# Shaping a nanobody against nitrate reductase

The surface this nanobody covers on an alphaproteobacterial nitrate reductase is a stretch of beta strands and their neighbouring loops, where hydrophobic side chains lie among polar and charged ones.

Target sequence: MTGFFNPLARRPKPGYREAVDRIKAETRSCLELSDDVTVSVTELNCREPGCPDTETIIAILRVGQSPRIARIHKAIPEVEMAELAAALSALPP

Starting nanobody: EVQLLESGGGEVQPGGSLRLSCAASGFSIMYYFLSWYRQAPGKQREWVSTILFDGLAAYAESVKGRFTISRDNAKNTLYLQMSSLRAEDTAVYYCARERSGIPGSVTDEEDDVWGQGTLVTVKP

Predicted complex (target, then binder):
Amino acid sequence: MTGFFNPLARRPKPGYREAVDRIKAETRSCLELSDDVTVSVTELNCREPGCPDTETIIAILRVGQSPRIARIHKAIPEVEMAELAAALSALPP
Amino acid sequence: EVQLLESGGGEVQPGGSLRLSCAASGFSIMYYFLSWYRQAPGKQREWVSTILFDGLAAYAESVKGRFTISRDNAKNTLYLQMSSLRAEDTAVYYCARERSGIPGSVTDEEDDVWGQGTLVTVKP
Repeated sequence: MTGFFNPLARRPKPGYREAVDRIKAETRSCLELSDDVTVSVTELNCREPGCPDTETIIAILRVGQSPRIARIHKAIPEVEMAELAAALSALPP
Repeated sequence: EVQLLESGGGEVQPGGSLRLSCAASGFSIMYYFLSWYRQAPGKQREWVSTILFDGLAAYAESVKGRFTISRDNAKNTLYLQMSSLRAEDTAVYYCARERSGIPGSVTDEEDDVWGQGTLVTVKP
């Protein structure tokens, strides 16, 4: 899966943690989220027929409210900010 | 044939406990987020709880601390452990595989799945 040549543990795959952090930060900025809102970013690798092979799932959790979910049909490092912004703007308020 | 089947409802005294089950068939629950909803007589259906793919759970304020959502991927089953039940918890409880906010995914929007419901009655 990973083609890592770098033995440094704090950067096991170039750009992956930075991509997660970037998605979280852009999500907070786009939706103007306060600090008490949890943003979860997960990569889902679905093996069922008819399921996308890989998705990035962004979950926005506010206390006492149902989660808001955005999905992007790409692995986390491949998510572009323009498509992230589009997915977030399509979420219901 | 994607299906959800709720069970475990019944009558209980105030302060009692029940565990609801939702057996899924035709899909693997590990790839979806799943929710419980309830509908009291004469009221709109309201959200109760959601469990995400990674096991993170969210709860409506009215049930937080009293209800616990969980799942068993090996049994393909969703659960709702209800405790400290009150009269206002009386409702038909539904499990759902629900639409996420997926841009451009028509199949997910059109393939939301609901169970038939299980009645929970908390005696006054």

All structures and binding outcomes here are computed estimates, and none has been measured. Residues are numbered sequentially along each chain, without an antibody numbering scheme. Each trial modifies the current lead, the best design so far, and is compared with it.

## Trial 1: Y31D/D108T

Does Y31D/D108T leave the binder's affinity intact?

Prediction: No, affinity drops sharply. In the binder's first recognition loop, CDR1, Y31 rests against target C46 and E48, while D108 in CDR3 has no steady partner. The variant cannot be placed reliably on the target. Trading a ring for a negative charge near E48 is a plausible cause, though the two substitutions are not separated.

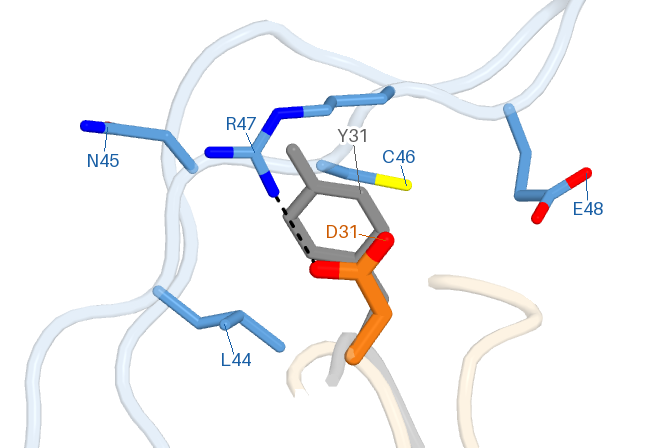
Y31D near target C46 and E48, with the old side chain gray, the new one orange and target residues blue. In every panel, a dashed line is a polar contact in that particular model; only those that persist from model to model count as bonds in the text.

## Trial 2: L56Y

How does L56Y affect the thermodynamic favourability of binding?

Prediction: It falls steeply. L56 in CDR2 lies against target L61, and with tyrosine no convincing complex emerges. The larger, stiffer side chain may not fit there.

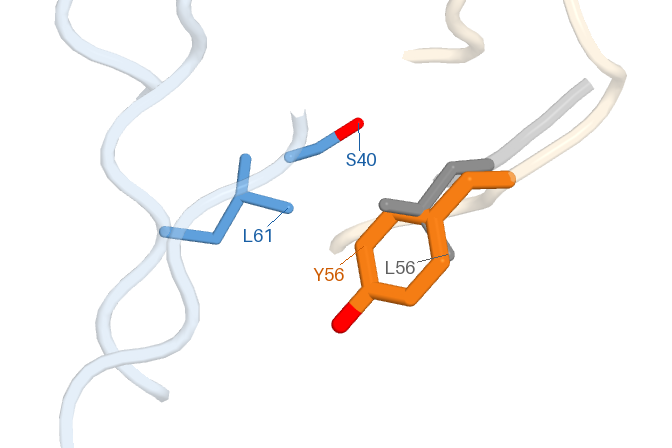
L56Y beside target S40 and L61.

## Trial 3: I102V

Suppose I102V is introduced. What happens to binding?

Prediction: Probably little change. I102 in CDR3 contacts target R71, whereas valine meets target P92. One modest contact may be replacing another.

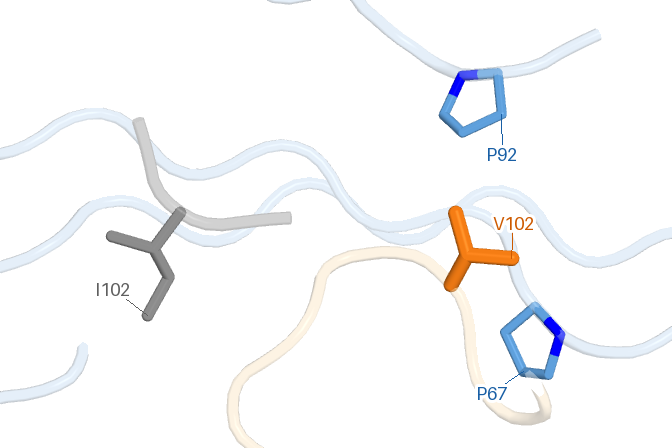
I102V with target P67 and P92, the old binder overlaid on the new pose.

## Trial 4: D54E

Does D54E leave affinity intact?

Prediction: Yes, it is about the same. D54 in CDR2 only grazes target S40 and T42. With the longer glutamate, the binder shifts and this position has no steady partner, suggesting that it contributes little in this lead.

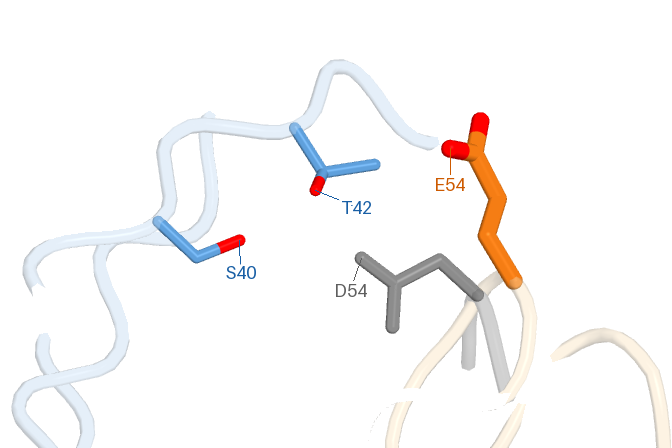
D54E near target S40 and T42.

## Trial 5: A58Q/I102T

How does A58Q/I102T affect the favourability of binding?

Prediction: It goes far down. A58 in CDR2 sits against target P67 and binder I102 against target R71, but the variant has no dependable bound arrangement. Since position 102 tolerates the similarly shaped valine, crowding by glutamine is a reasonable but unproven suspect.

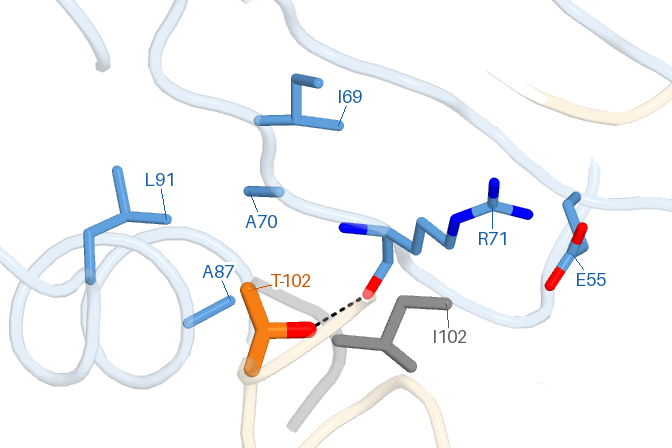
I102T near target I69, A70 and R71.

## Trial 6: Y31L

Suppose the binder carries Y31L. What happens to binding?

Prediction: It probably weakens greatly. Tyrosine's contact with target C46 and E48 gives way to an uncertain placement of the whole binder. Hydrophobicity alone seems insufficient, so the ring's breadth or its hydroxyl may matter.

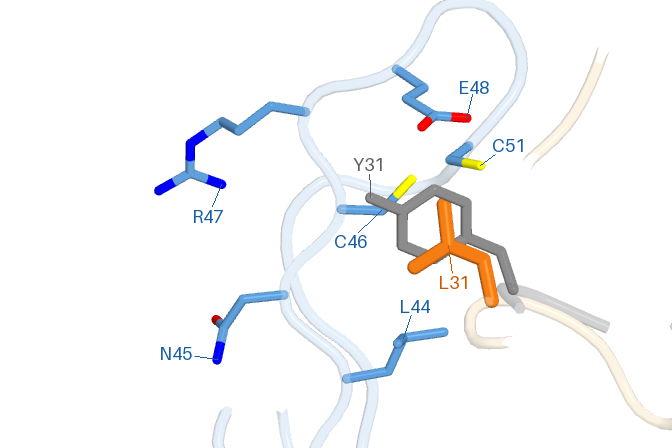
Y31L beside target L44, C46 and E48.

## Trial 7: F33I

Does F33I leave affinity unchanged?

Prediction: No, affinity actually increases. Both side chains at this CDR1 position meet target I69, and binder R99 gains a backbone hydrogen bond to target R71. The smaller isoleucine may preserve the hydrophobic contact while letting CDR3 settle. The F33I variant becomes the current lead.

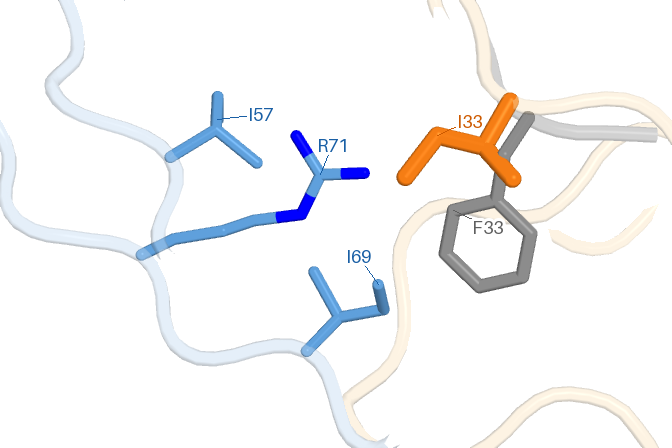
F33I among target I57, I69 and R71.

## Trial 8: R99D

How is the favourability of binding affected by R99D?

Prediction: It is essentially unaffected. R99 in CDR3 has a salt bridge with target E55 and a backbone hydrogen bond to target R71, but also sits near R71's positive charge. Aspartate merely brushes R71, and binder L56 loses contact with target L61. Relief from repulsion may offset these losses.

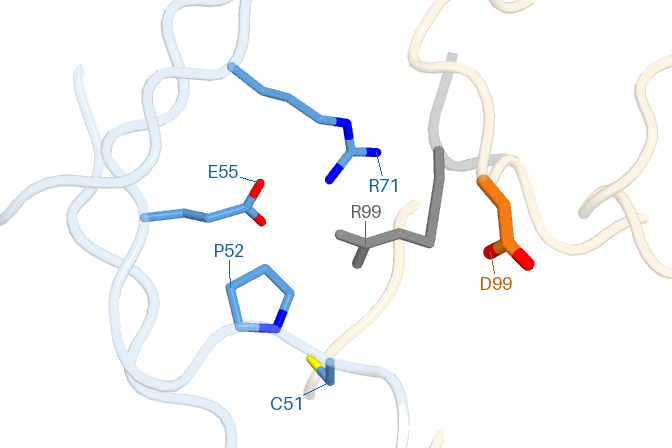
R99D near target E55 and R71.

## Trial 9: L56W

Suppose L56W is introduced. How does binding respond?

Prediction: It likely weakens severely. Leucine touches target L61, while tryptophan leaves the binder without a credible placement. Together with L56Y, this suggests too little room for a large aromatic ring.

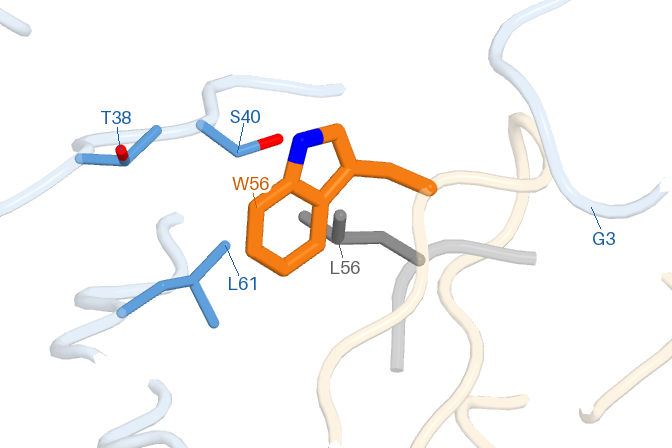
L56W with target T38, S40 and L61.

## Trial 10: E98D

Does affinity stay intact with E98D?

Prediction: Yes, it holds. Either acid at this CDR3 position makes only glancing contact with target R71, and the charge is conserved. Framework residue W47 gains a contact with target G64, to no evident benefit.

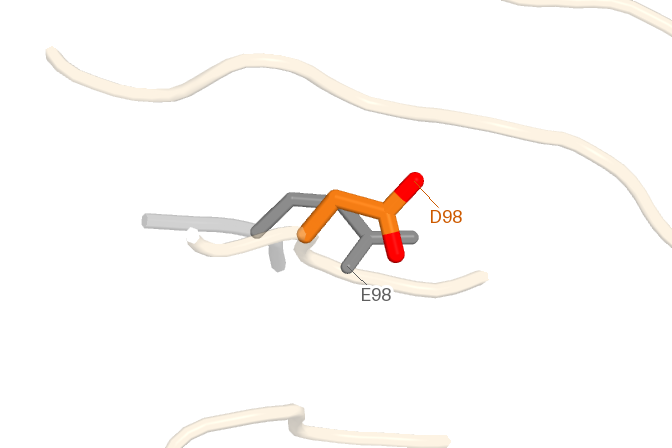
E98D, with no target residue close enough to be drawn.

## Trial 11: A58H

What does A58H do to the favourability of binding?

Prediction: It drops a long way. Alanine's methyl group sits against target P67, and histidine yields no trustworthy complex. This single substitution supports the idea, raised by the variant containing A58Q, that the space suits a small residue.

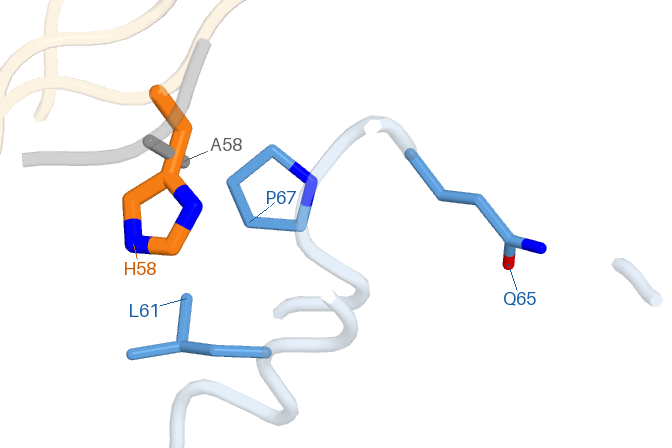
A58H near target L61, Q65 and P67.

## Trial 12: T50F

Suppose the binder takes on T50F. What happens to binding?

Prediction: It probably becomes much weaker. T50 in CDR2 contacts target P67, but phenylalanine meets target L44 and P52 in a different binding orientation. The ring may be too bulky for the original arrangement.

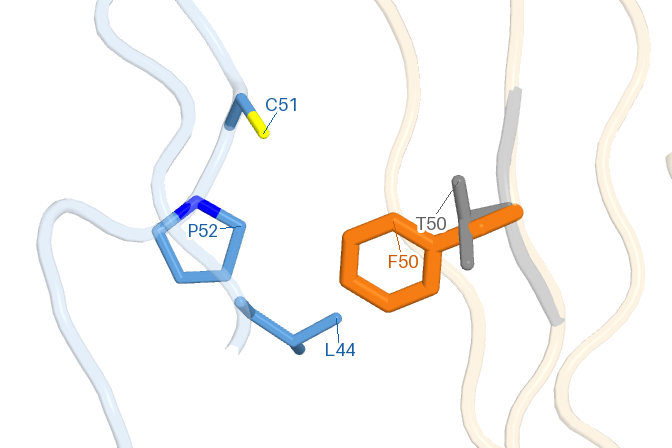
T50F with target L44, C51 and P52, the old binder overlaid on the new pose.

## Trial 13: Y32M

Does Y32M preserve affinity?

Prediction: No, affinity falls sharply. In the current lead, Y32 of CDR1 hydrogen bonds to target E48. Methionine has no hydroxyl, and the variant finds no well-defined position. Losing the bond may matter, or the ring may help shape the loop.

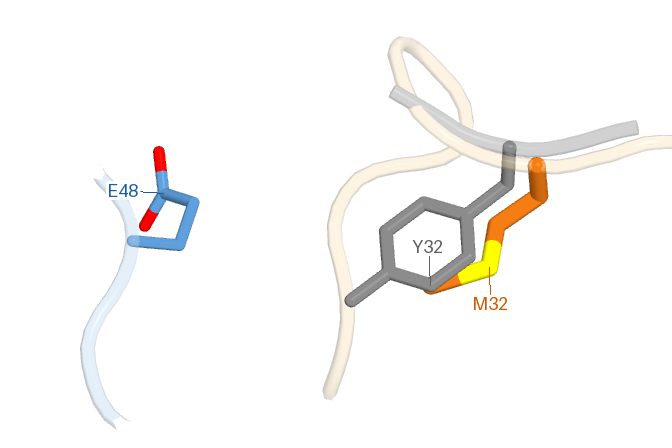
Y32M beside target E48.

## Trial 14: I33Y/R99Q

How does I33Y/R99Q affect the favourability of binding?

Prediction: It goes down steeply. Binder I33 touches target I69, and binder R99 engages target E55 and R71, but the variant cannot be positioned with confidence. Tolerance of R99D and the gain from F33I point toward the bulky tyrosine, although this trial does not isolate it.

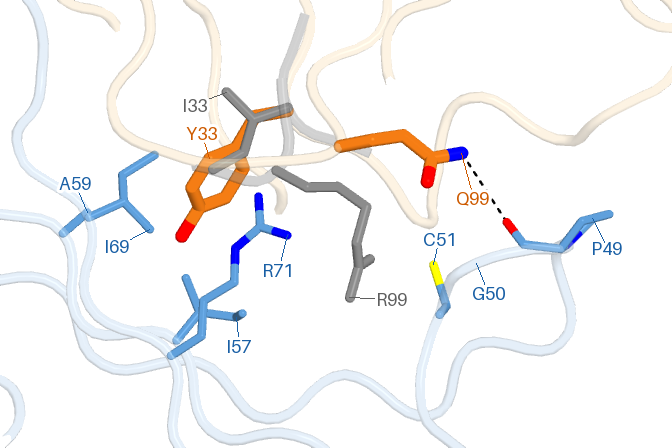
I33Y/R99Q with target I57, A59, I69 and R71.

## Trial 15: S100Y

Suppose S100Y is introduced. What happens to binding?

Prediction: Probably very little. S100 in CDR3 skims target R71, while tyrosine lies against target L44 and E55. The contacts do not explain why the added packing brings no gain.

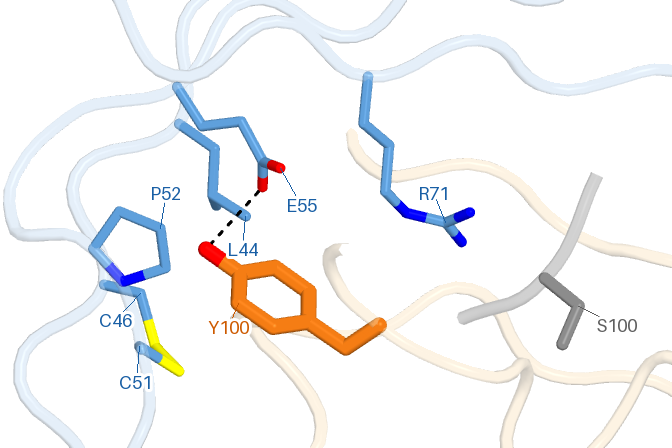
S100Y with target L44, E55 and R71, the old binder overlaid on the new pose.

## Trial 16: F53I/I102S

Does F53I/I102S leave affinity where it is?

Prediction: No, affinity rises. In CDR2, F53 touches target L44 and I57, and isoleucine keeps only L44. In CDR3, I102 lies against target P92 in this lead, whereas serine meets target R68 and hydrogen bonds to the backbone of target I69. A small polar residue may suit that strand, but neither substitution can be credited alone.

Elsewhere, binder Y31 reaches target L44, and binder E61 forms a backbone hydrogen bond with target G64. Binder Y32 loses its bond to target E48 and binder L56 its contact with target L61, so neither interaction appears indispensable. Both substitutions join the current lead.

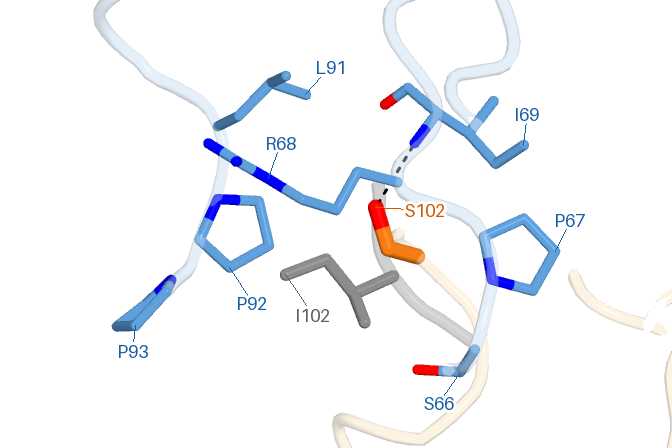
I102S near target R68, I69 and P92.

## Trial 17: P103I

How is the favourability of binding affected by P103I?

Prediction: It hardly moves. Like proline, isoleucine at this CDR3 position contacts target P67 and I69 and makes a backbone hydrogen bond to target S66. Binder S102 loses its interactions with target R68 and I69, apparently at little cost.

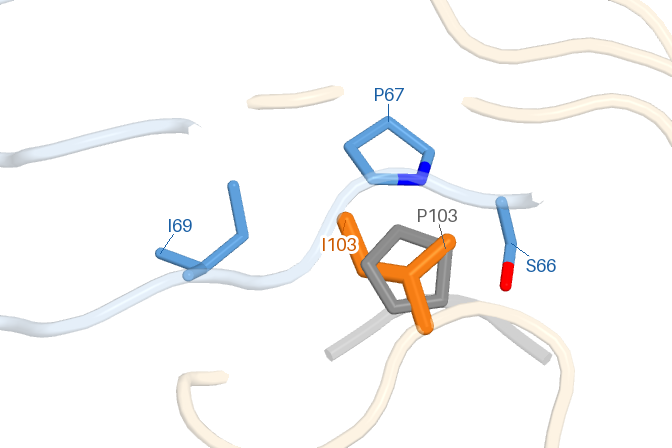
P103I beside target S66, P67 and I69.

## Trial 18: P103S

Suppose the binder carries P103S. What happens to binding?

Prediction: It likely improves. Serine exchanges proline's contacts with target S66, P67 and I69 for a hydrogen bond to the backbone of target R71. That arginine also gains a salt bridge with binder E98 and a hydrogen bond with the backbone of binder S102, while binder G104 pairs backbone to backbone with I69.

In return, binder E61 and R99 lose their bonds to target G64 and R71, respectively, and S102 leaves target R68. Since isoleucine brings no gain, removing proline seems insufficient, and serine's size or hydroxyl may help CDR3 align with the strand. P103S is carried into the current lead.

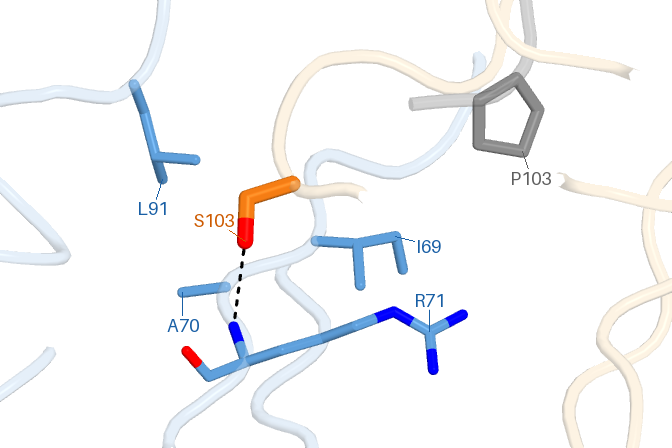
P103S with target I69, A70 and R71, the old binder overlaid on the new pose.

## Trial 19: G101Y

Does G101Y leave affinity intact?

Prediction: No, it drops greatly. G101 in CDR3 scarcely reaches target E55 and R71. Tyrosine contacts target L91 and P92 and pairs its backbone with target I69 and R71. The binder shifts, with Y31, W47 and I53 gaining contacts to target R47, G64 and I57, respectively.

Meanwhile, binder D54 loses a hydrogen bond to target S40, and binder A58 and K64 part from target P67 and V63. These losses, or the loss of glycine's flexibility, may outweigh the additions.

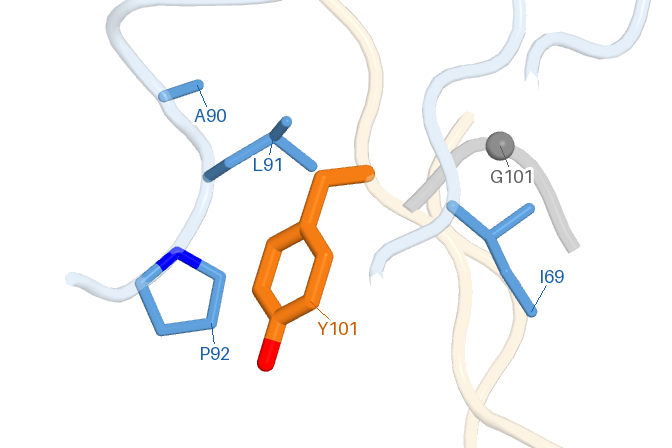
G101Y with target I69, L91 and P92, the old binder overlaid on the new pose.

## The overall best: F33I/F53I/I102S/P103S

The lead from trial 18 has a confidently modelled interface and is predicted to bind far better than the starting nanobody.

Final sequence: EVQLLESGGGEVQPGGSLRLSCAASGFSIMYYILSWYRQAPGKQREWVSTILIDGLAAYAESVKGRFTISRDNAKNTLYLQMSSLRAEDTAVYYCARERSGSSGSVTDEEDDVWGQGTLVTVKP

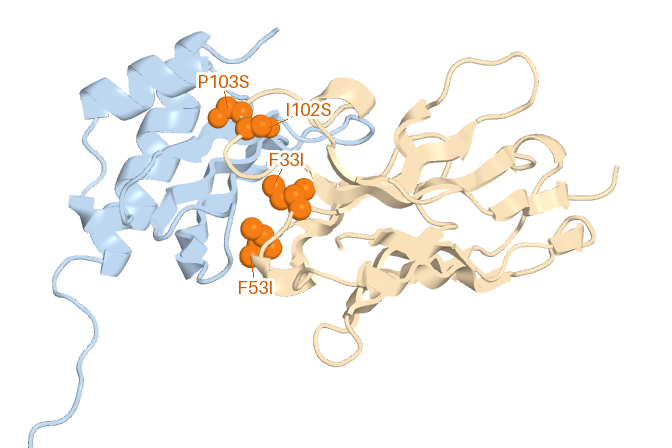
The final complex, with the target pale blue, the binder pale orange and the side chains of F33I/F53I/I102S/P103S as orange spheres.

## What this target wants from a binder

The predictions favour compact hydrophobic side chains over the strands: binder I33 on target I69, L52 on target A59 and L61, and I53 on target L44, though I53 is tested only alongside S102. Around target P67, they favour small residues at binder positions 50 and 58, next to framework W47. In CDR1 they favour keeping both Y31, which covers target L44, C46 and E48, and Y32, while binder S28 hydrogen bonds to E48.

For CDR3, the favoured arrangement uses small residues, S102, S103 and G104, to hydrogen bond along target I69 and R71. Binder E98 adds a salt bridge to R71, and binder V106 engages target S66, P67 and I69.

The changes to avoid, by these predictions, are large rings at binder positions 50, 56, 58 and 101, probably aromatics at 33, and replacement of the CDR1 tyrosines. Extra contacts alone do not ensure stronger predicted binding, especially when they come with a shift of the whole binder.